Designing a minibinder against phosphoribosylformylglycinamidine synthase

The target is phosphoribosylformylglycinamidine synthase from a Chloroflexota bacterium.

Target sequence, possibly a single domain: MHRIEVFPKRYLPDTKGLGLVKEVIDLGITAVSDIRVVDIYWLDADLTSDELELICRGLLADPVTQEYQYDRDSRGGDGYHVI

Starting binder sequence: SREAQIAFGRALIEARKAQGYDPEVLDEIADIFARNGAALSPPSIAYVYDKNGRVYEAPAERDYLIAFLRFVFENQ

The predicted pose of the binder on its target:
């Protein structure tokens, strides 16, 4: 089982996230400062690292606009502190 | 279901071909999926940041996201 994150390149805006933040604040949930939308894919297959890499770059990520990261373990101990 | 996840993987490959991704690479990926019985789950998530820098993992679908945030932030 592989967990794959696909997200906009850092120099590009997260337009989905920006739209959601604006909407959430307009509804009165003002404690929110930012929202970032990440496509998560769960891939259940026994794969070599070369096969997994090919799938990520050739199928899952848009090579022009997106980056990917797979099987990353967040070792912060306090939930998701991403980026 | 696993059958639905296998079908999604095949459908995504076809969608990428229509979008102009490299068809030879996509055919290789299709063979990899078939050999391994690969199942692909199509979720999106939202990382939500509050004003103190705390991070929450939430559903990315709008209505579920709003319900989650009301639950989390109404009791703060």
């Amino acid at each position: 089982m592989h967990r794959i994150e696909v997200f906009p390149k850092r120099y590009l805006p997260d337009t989905k996230g920006l739209g959601l933040v604006k909407e959430v604040i307009d509804l009165g949930i003002t404690a929110v400062s930012d929202i970032r939308v990440v496509d998560i894919y769960w891939l259940d297959a026994d794969l070599t690292s070369d096969e997994l890499e090919l799938i990520c770059r050739g199928l899952l990520a848009d090579p022009v606009t997106q980056e990917y990261q797979y099987d990353r373990d967040s070792r912060g101990g306090d939930g998701y502190h991403v980026i | 279901s696993r059958e639905a996840q296998i079908a999604f993987g095949r459908a995504l490959i076809e969608a990428r071909k229509a979008q102009g991704y490299d068809p030879e690479v996509l055919d290789e990926i299709a063979d990899i999926f078939a050999r391994n019985g690969a199942a692909l789950s199509p979720p999106s998530i939202a990382y939500v940041y509050d004003k103190n820098g705390r991070v929450y993992e939430a559903p990315a679908e709008r209505d579920y996201l709003i319900a989650f945030l009301r639950f989390v932030f109404e009791n703060q």

Every structure and binding outcome here is a computed prediction, not a measurement.

1. Problem: The starting binder is the first template, meaning the best design so far. Are Y to W at position 21 and Y to R at position 49 worth keeping together? Solution: Yes, predicted binding improves, and this design becomes the template. In a binder loop, the larger W21 keeps target G58 and trades P63 for L59, A61 and D62. On the binder's first strand, R49 keeps its backbone hydrogen bonds but loses the tyrosine's packing against target D34 and R36. This design alone cannot separate the two effects.

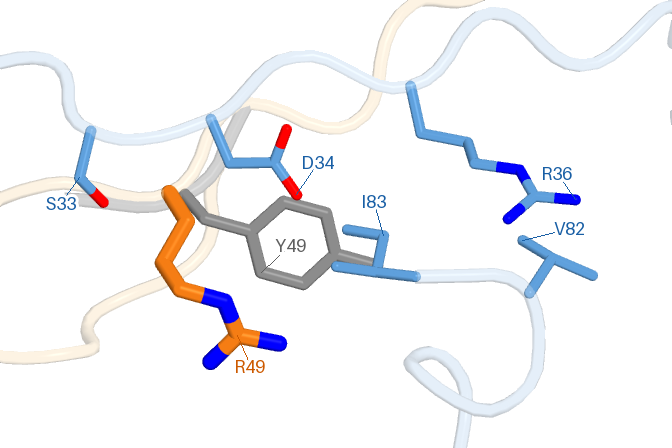
Y to R at position 49, with the old side chain gray, the new one orange, and target S33, D34, R36, V82 and I83 blue. Dashes in these pictures mark polar contacts in a single prediction; the text goes by what most predictions agree on, which may be fewer bonds.

2. Problem: Choose one label for L to T at position 26: beneficial, detrimental, or neutral. Solution: Neutral, by prediction, so the template stands. In the binder's second helix, leucine rests against target L59, whereas the smaller threonine only grazes G58. New packing between binder V25 and target G58 may compensate.

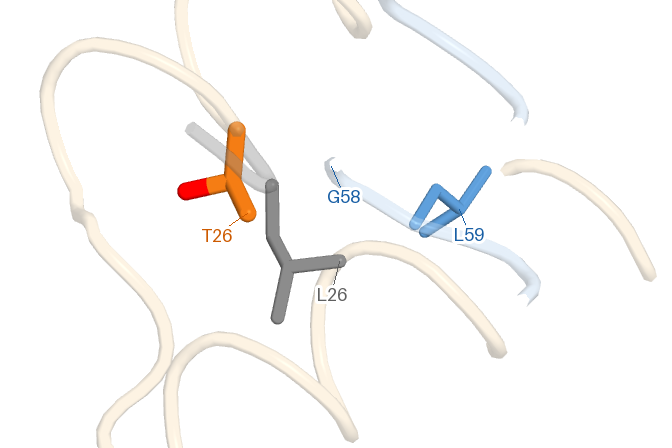
L to T at position 26, with target G58 and L59.

3. Problem: Would one anticipate weaker predicted binding from W to Y at position 21 plus R to L at position 62? Solution: No, comparable binding is predicted, and neither is kept. Binder Y21 lies against target G58 and P63 and hydrogen-bonds to the backbone of A61 and D62. In the binder's third helix, uncharged L62 gives up the salt bridge to target E23, which appears dispensable in this combination.

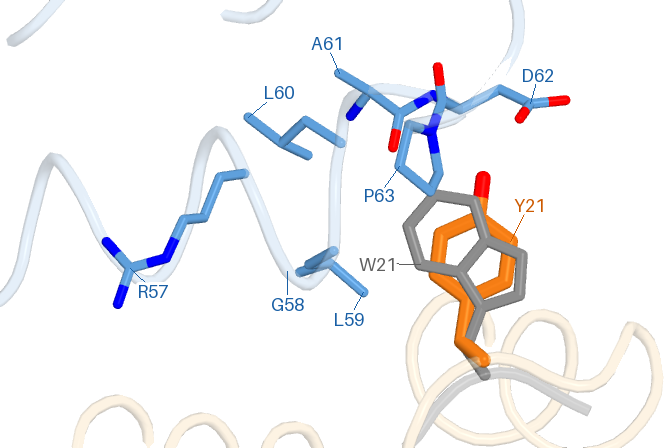
W to Y at position 21, with target R57 through P63.

4. Problem: Is K to S at position 51 worth adopting? Solution: Not especially; predicted binding barely changes. This binder loop residue loses its hydrogen bond to target T30 and its packing against A31. The backbone hydrogen bond with A31 survives, and the lysine side chain seems to add little.

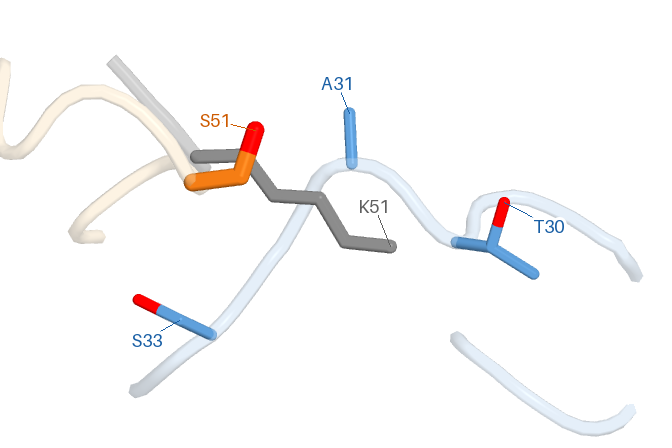
K to S at position 51, with target T30, A31 and S33.

5. Problem: Is N to I at position 36 beneficial, detrimental, or neutral? Solution: Detrimental to predicted binding, so asparagine stays. In the binder's second helix, N36 brushes target A45, D46 and L47, while isoleucine brushes only A45. Binder F33 also loses contact with target L43, suggesting that the branched side chain disturbs nearby hydrophobic packing.

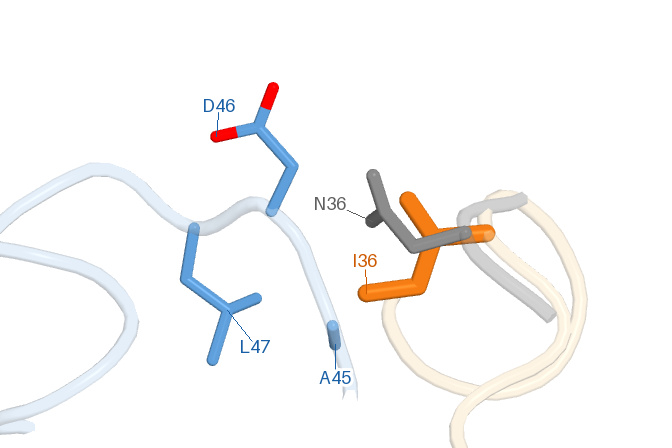
N to I at position 36, with target A45, D46 and L47.

6. Problem: Would one expect R to H at position 2 to weaken predicted binding? Solution: No, similar binding is expected, and the template is unchanged. Arginine in the binder's first helix forms a salt bridge with target D44. The shorter, mostly uncharged histidine finds no lasting contact, so that bridge appears to matter little.

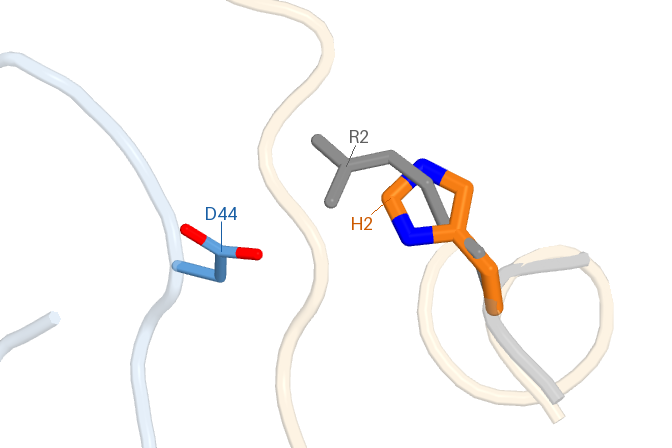
R to H at position 2, with target D44.

7. Problem: Would R to Y at position 16 together with A to I at position 46 be worth keeping? Solution: No, predicted binding declines. In the binder's first helix, Y16 still meets target L59 but lacks arginine's hydrogen bond to its backbone. On the first strand, I46 adds only a glancing contact with target L20, while binder Y47 and V55 lose their packing against target V82 and Y80, respectively. The missing bond, the added strand bulk, or both could be responsible.

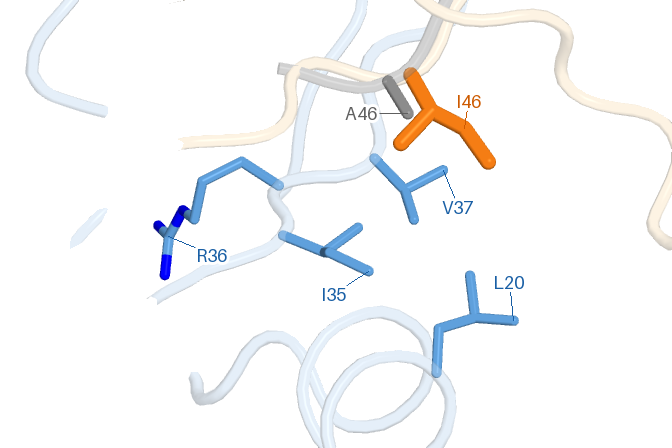
A to I at position 46, with target L20, I35, R36 and V37.

8. Problem: Label E to S at position 74 as beneficial, detrimental, or neutral. Solution: The prediction is neutral, and glutamate stays. Near the binder's C terminus, E74 only skims target I29, and serine makes no persistent contact. There is apparently little here to lose.

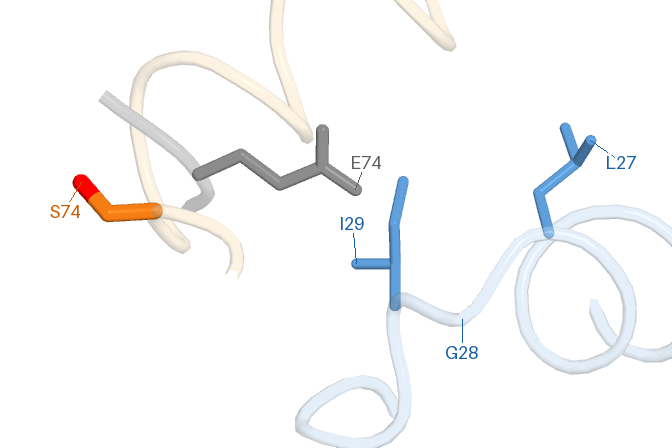
E to S at position 74, with target L27, G28 and I29.

9. Problem: Would one anticipate that R to S at position 49 weakens predicted binding? Solution: No, comparable binding is predicted, so arginine remains. Serine preserves the backbone hydrogen bonds to target S33 and D34 and fits against D34. Strand pairing uses main-chain atoms, which may explain why a short side chain suffices.

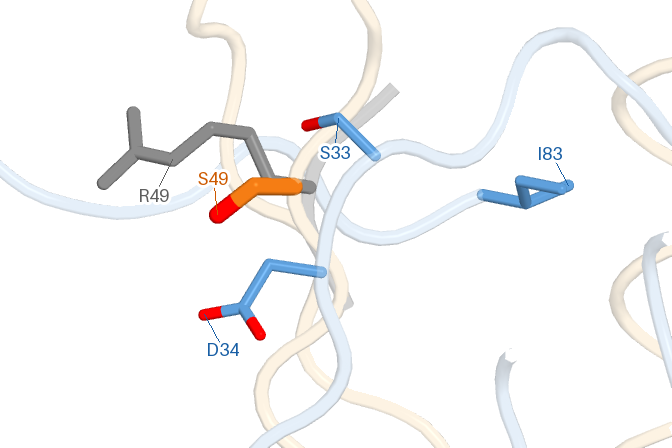
R to S at position 49, with target S33, D34 and I83.

10. Problem: Does E to D at position 74 merit keeping? Solution: Not especially; modelled binding hardly moves. Aspartate retains the charge but, like serine, loses the faint contact with target I29, again suggesting a peripheral position.

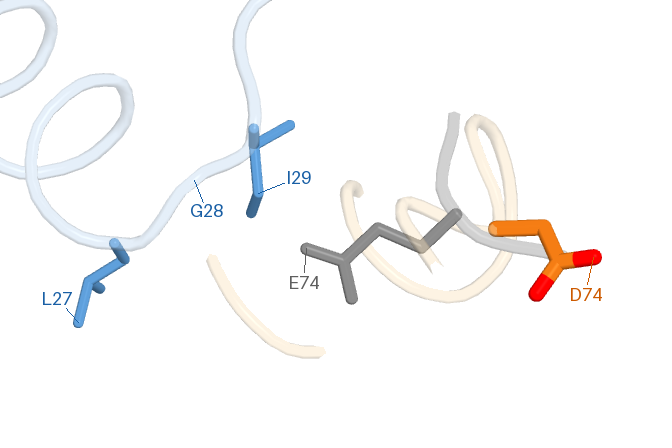
E to D at position 74, with target L27, G28 and I29.

11. Problem: Which label fits D to M at position 50: beneficial, detrimental, or neutral? Solution: Neutral in the model, so the template holds. At the end of the binder's first strand, a backbone hydrogen bond to target S33 gives way to nonpolar packing against A31 and V32. The gain and loss may roughly cancel.

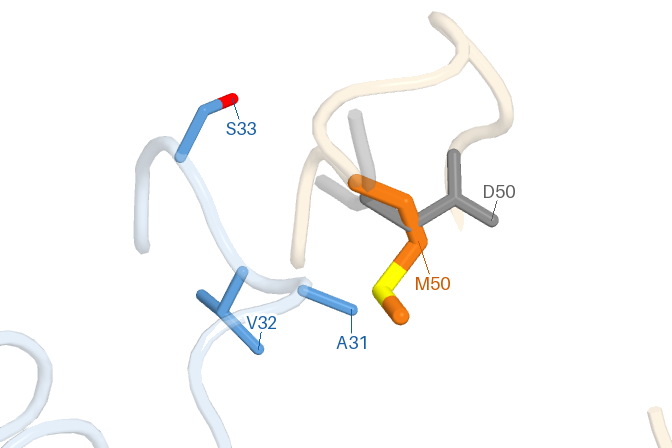
D to M at position 50, with target A31, V32 and S33.

12. Problem: Would one expect weaker predicted binding from W to Y at position 21 alone? Solution: No, similar binding is expected, and tryptophan stays. Tyrosine keeps target G58 but loses the packing against L59, A61 and D62. The larger ring thus seems unnecessary, hinting that replacing binder Y49 matters more in design 1, though the contacts do not show why.

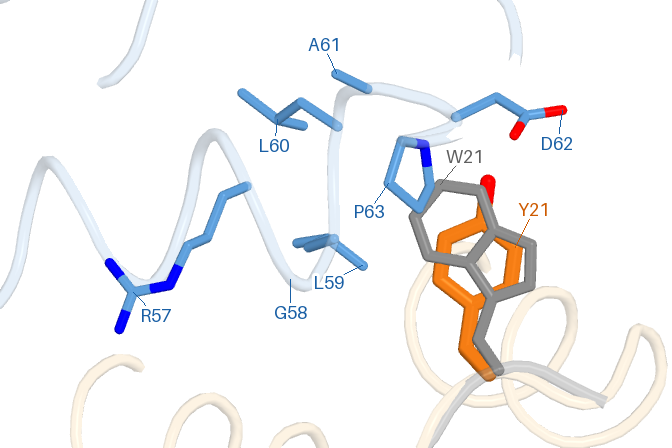
W to Y at position 21, with target R57 through P63.

13. Problem: Is R to K at position 49 worth adopting? Solution: Not especially; predicted binding is much the same. Lysine keeps the positive charge and the backbone bonds to target S33 and D34, and it reaches target Y80. As with serine, the backbone seems to do most of the work.

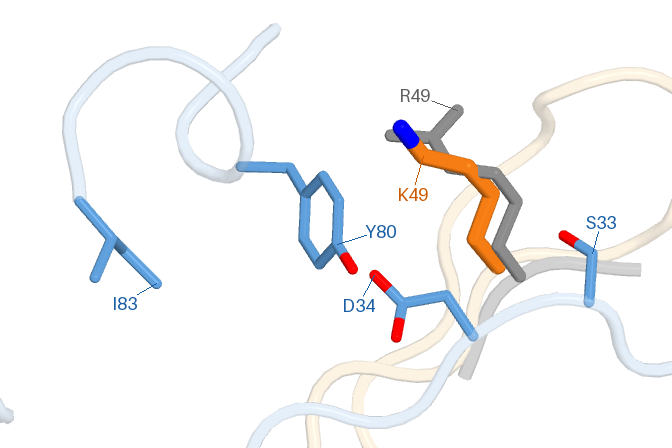
R to K at position 49, with target S33, D34, Y80 and I83.

14. Problem: Choose a label for V to I at position 55: beneficial, detrimental, or neutral. Solution: Neutral, as computed, so valine stays. From the binder's second strand, both branched hydrophobic side chains lean on target Y80, and the extra carbon finds no new partner.

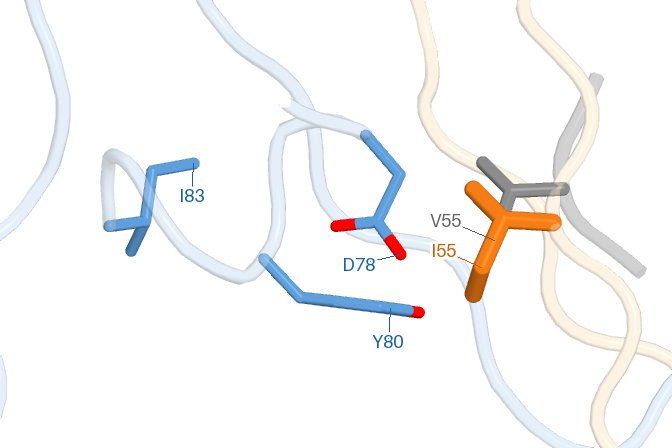
V to I at position 55, with target D78, Y80 and I83.

15. Problem: Would one anticipate that P to K at position 42 weakens predicted binding? Solution: No; better binding is predicted, and this design becomes the template. Proline in the binder's first strand scarcely reaches target I40. Lysine lies along target D39 and Y41 and forms a salt bridge with D39, while binder Y47 gains a hydrogen bond to target E5. Charge pairing and packing probably help, as may removing a proline, which generally suits strands poorly.

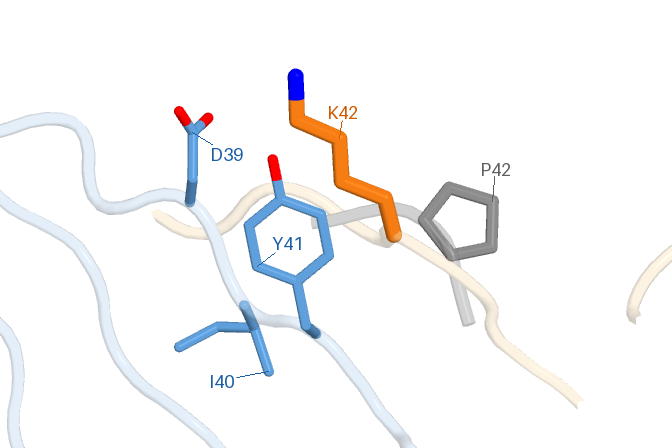
P to K at position 42, with target D39, I40 and Y41.

16. Problem: Would P to I at position 43 be worth keeping? Solution: Yes, predicted binding improves, and the mutation joins the template. Isoleucine retains the backbone hydrogen bond and packing with target I40 but loses contact with W42. Binder Y47 shifts from target E5 and I83 to Y80. These contacts do not clearly explain the gain; isoleucine's preference for strand geometry may.

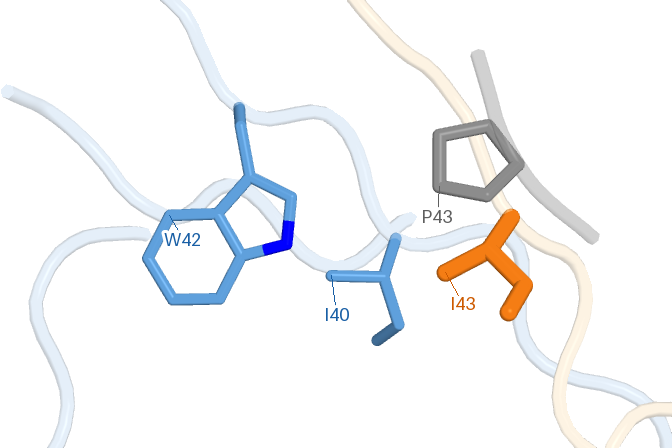
P to I at position 43, with target I40 and W42.

17. Problem: Is E to V at position 28 beneficial, detrimental, or neutral? Solution: It is predicted to be neutral and is not kept. Either residue in the binder's second helix sits against target L54, suggesting that glutamate's nonpolar stem serves as well as valine.

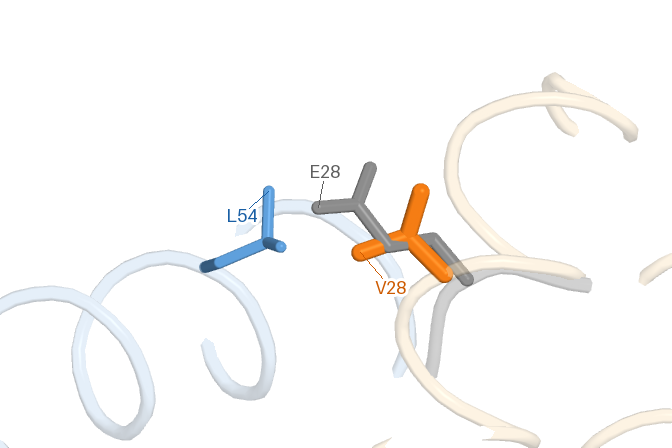
E to V at position 28, with target L54.

Design 16 is the best overall, with a confidently modelled interface and far better predicted binding than the start. It carries Y to W at position 21, P to K at position 42, P to I at position 43 and Y to R at position 49.

Final sequence: SREAQIAFGRALIEARKAQGWDPEVLDEIADIFARNGAALSKISIAYVRDKNGRVYEAPAERDYLIAFLRFVFENQ

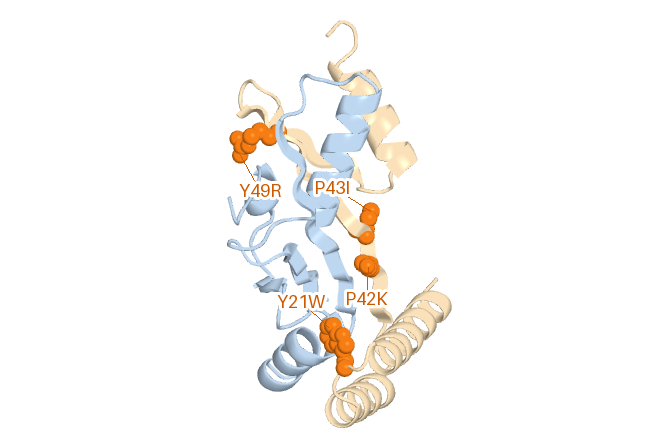
The final complex, with the target pale blue, the binder pale orange and side chains that differ from the start as orange spheres.

The predictions favor a binder whose first strand pairs, backbone to backbone, along target S33 to D44. They prefer lysine at binder position 42, beside target D39 and Y41, and a strand-forming hydrophobic residue, isoleucine, at position 43 against target I40. At binder position 49, arginine, lysine and serine serve about equally.

Hydrophobic contacts flank this strand in the model, although most are untested by mutation. Binder L12, I13, I29 and F33 gather around target L59, with tryptophan or tyrosine at position 21 covering target G58. Binder L65, I66, L69 and F73 meet the target patch containing L20, V24, L27 and I29.

The predictions argue against proline at binder positions 42 and 43, isoleucine in place of N36, and tyrosine at 16 combined with isoleucine at 46. They are largely indifferent to the mutations tried at binder positions 2, 26, 28, 50, 51, 55 and 74.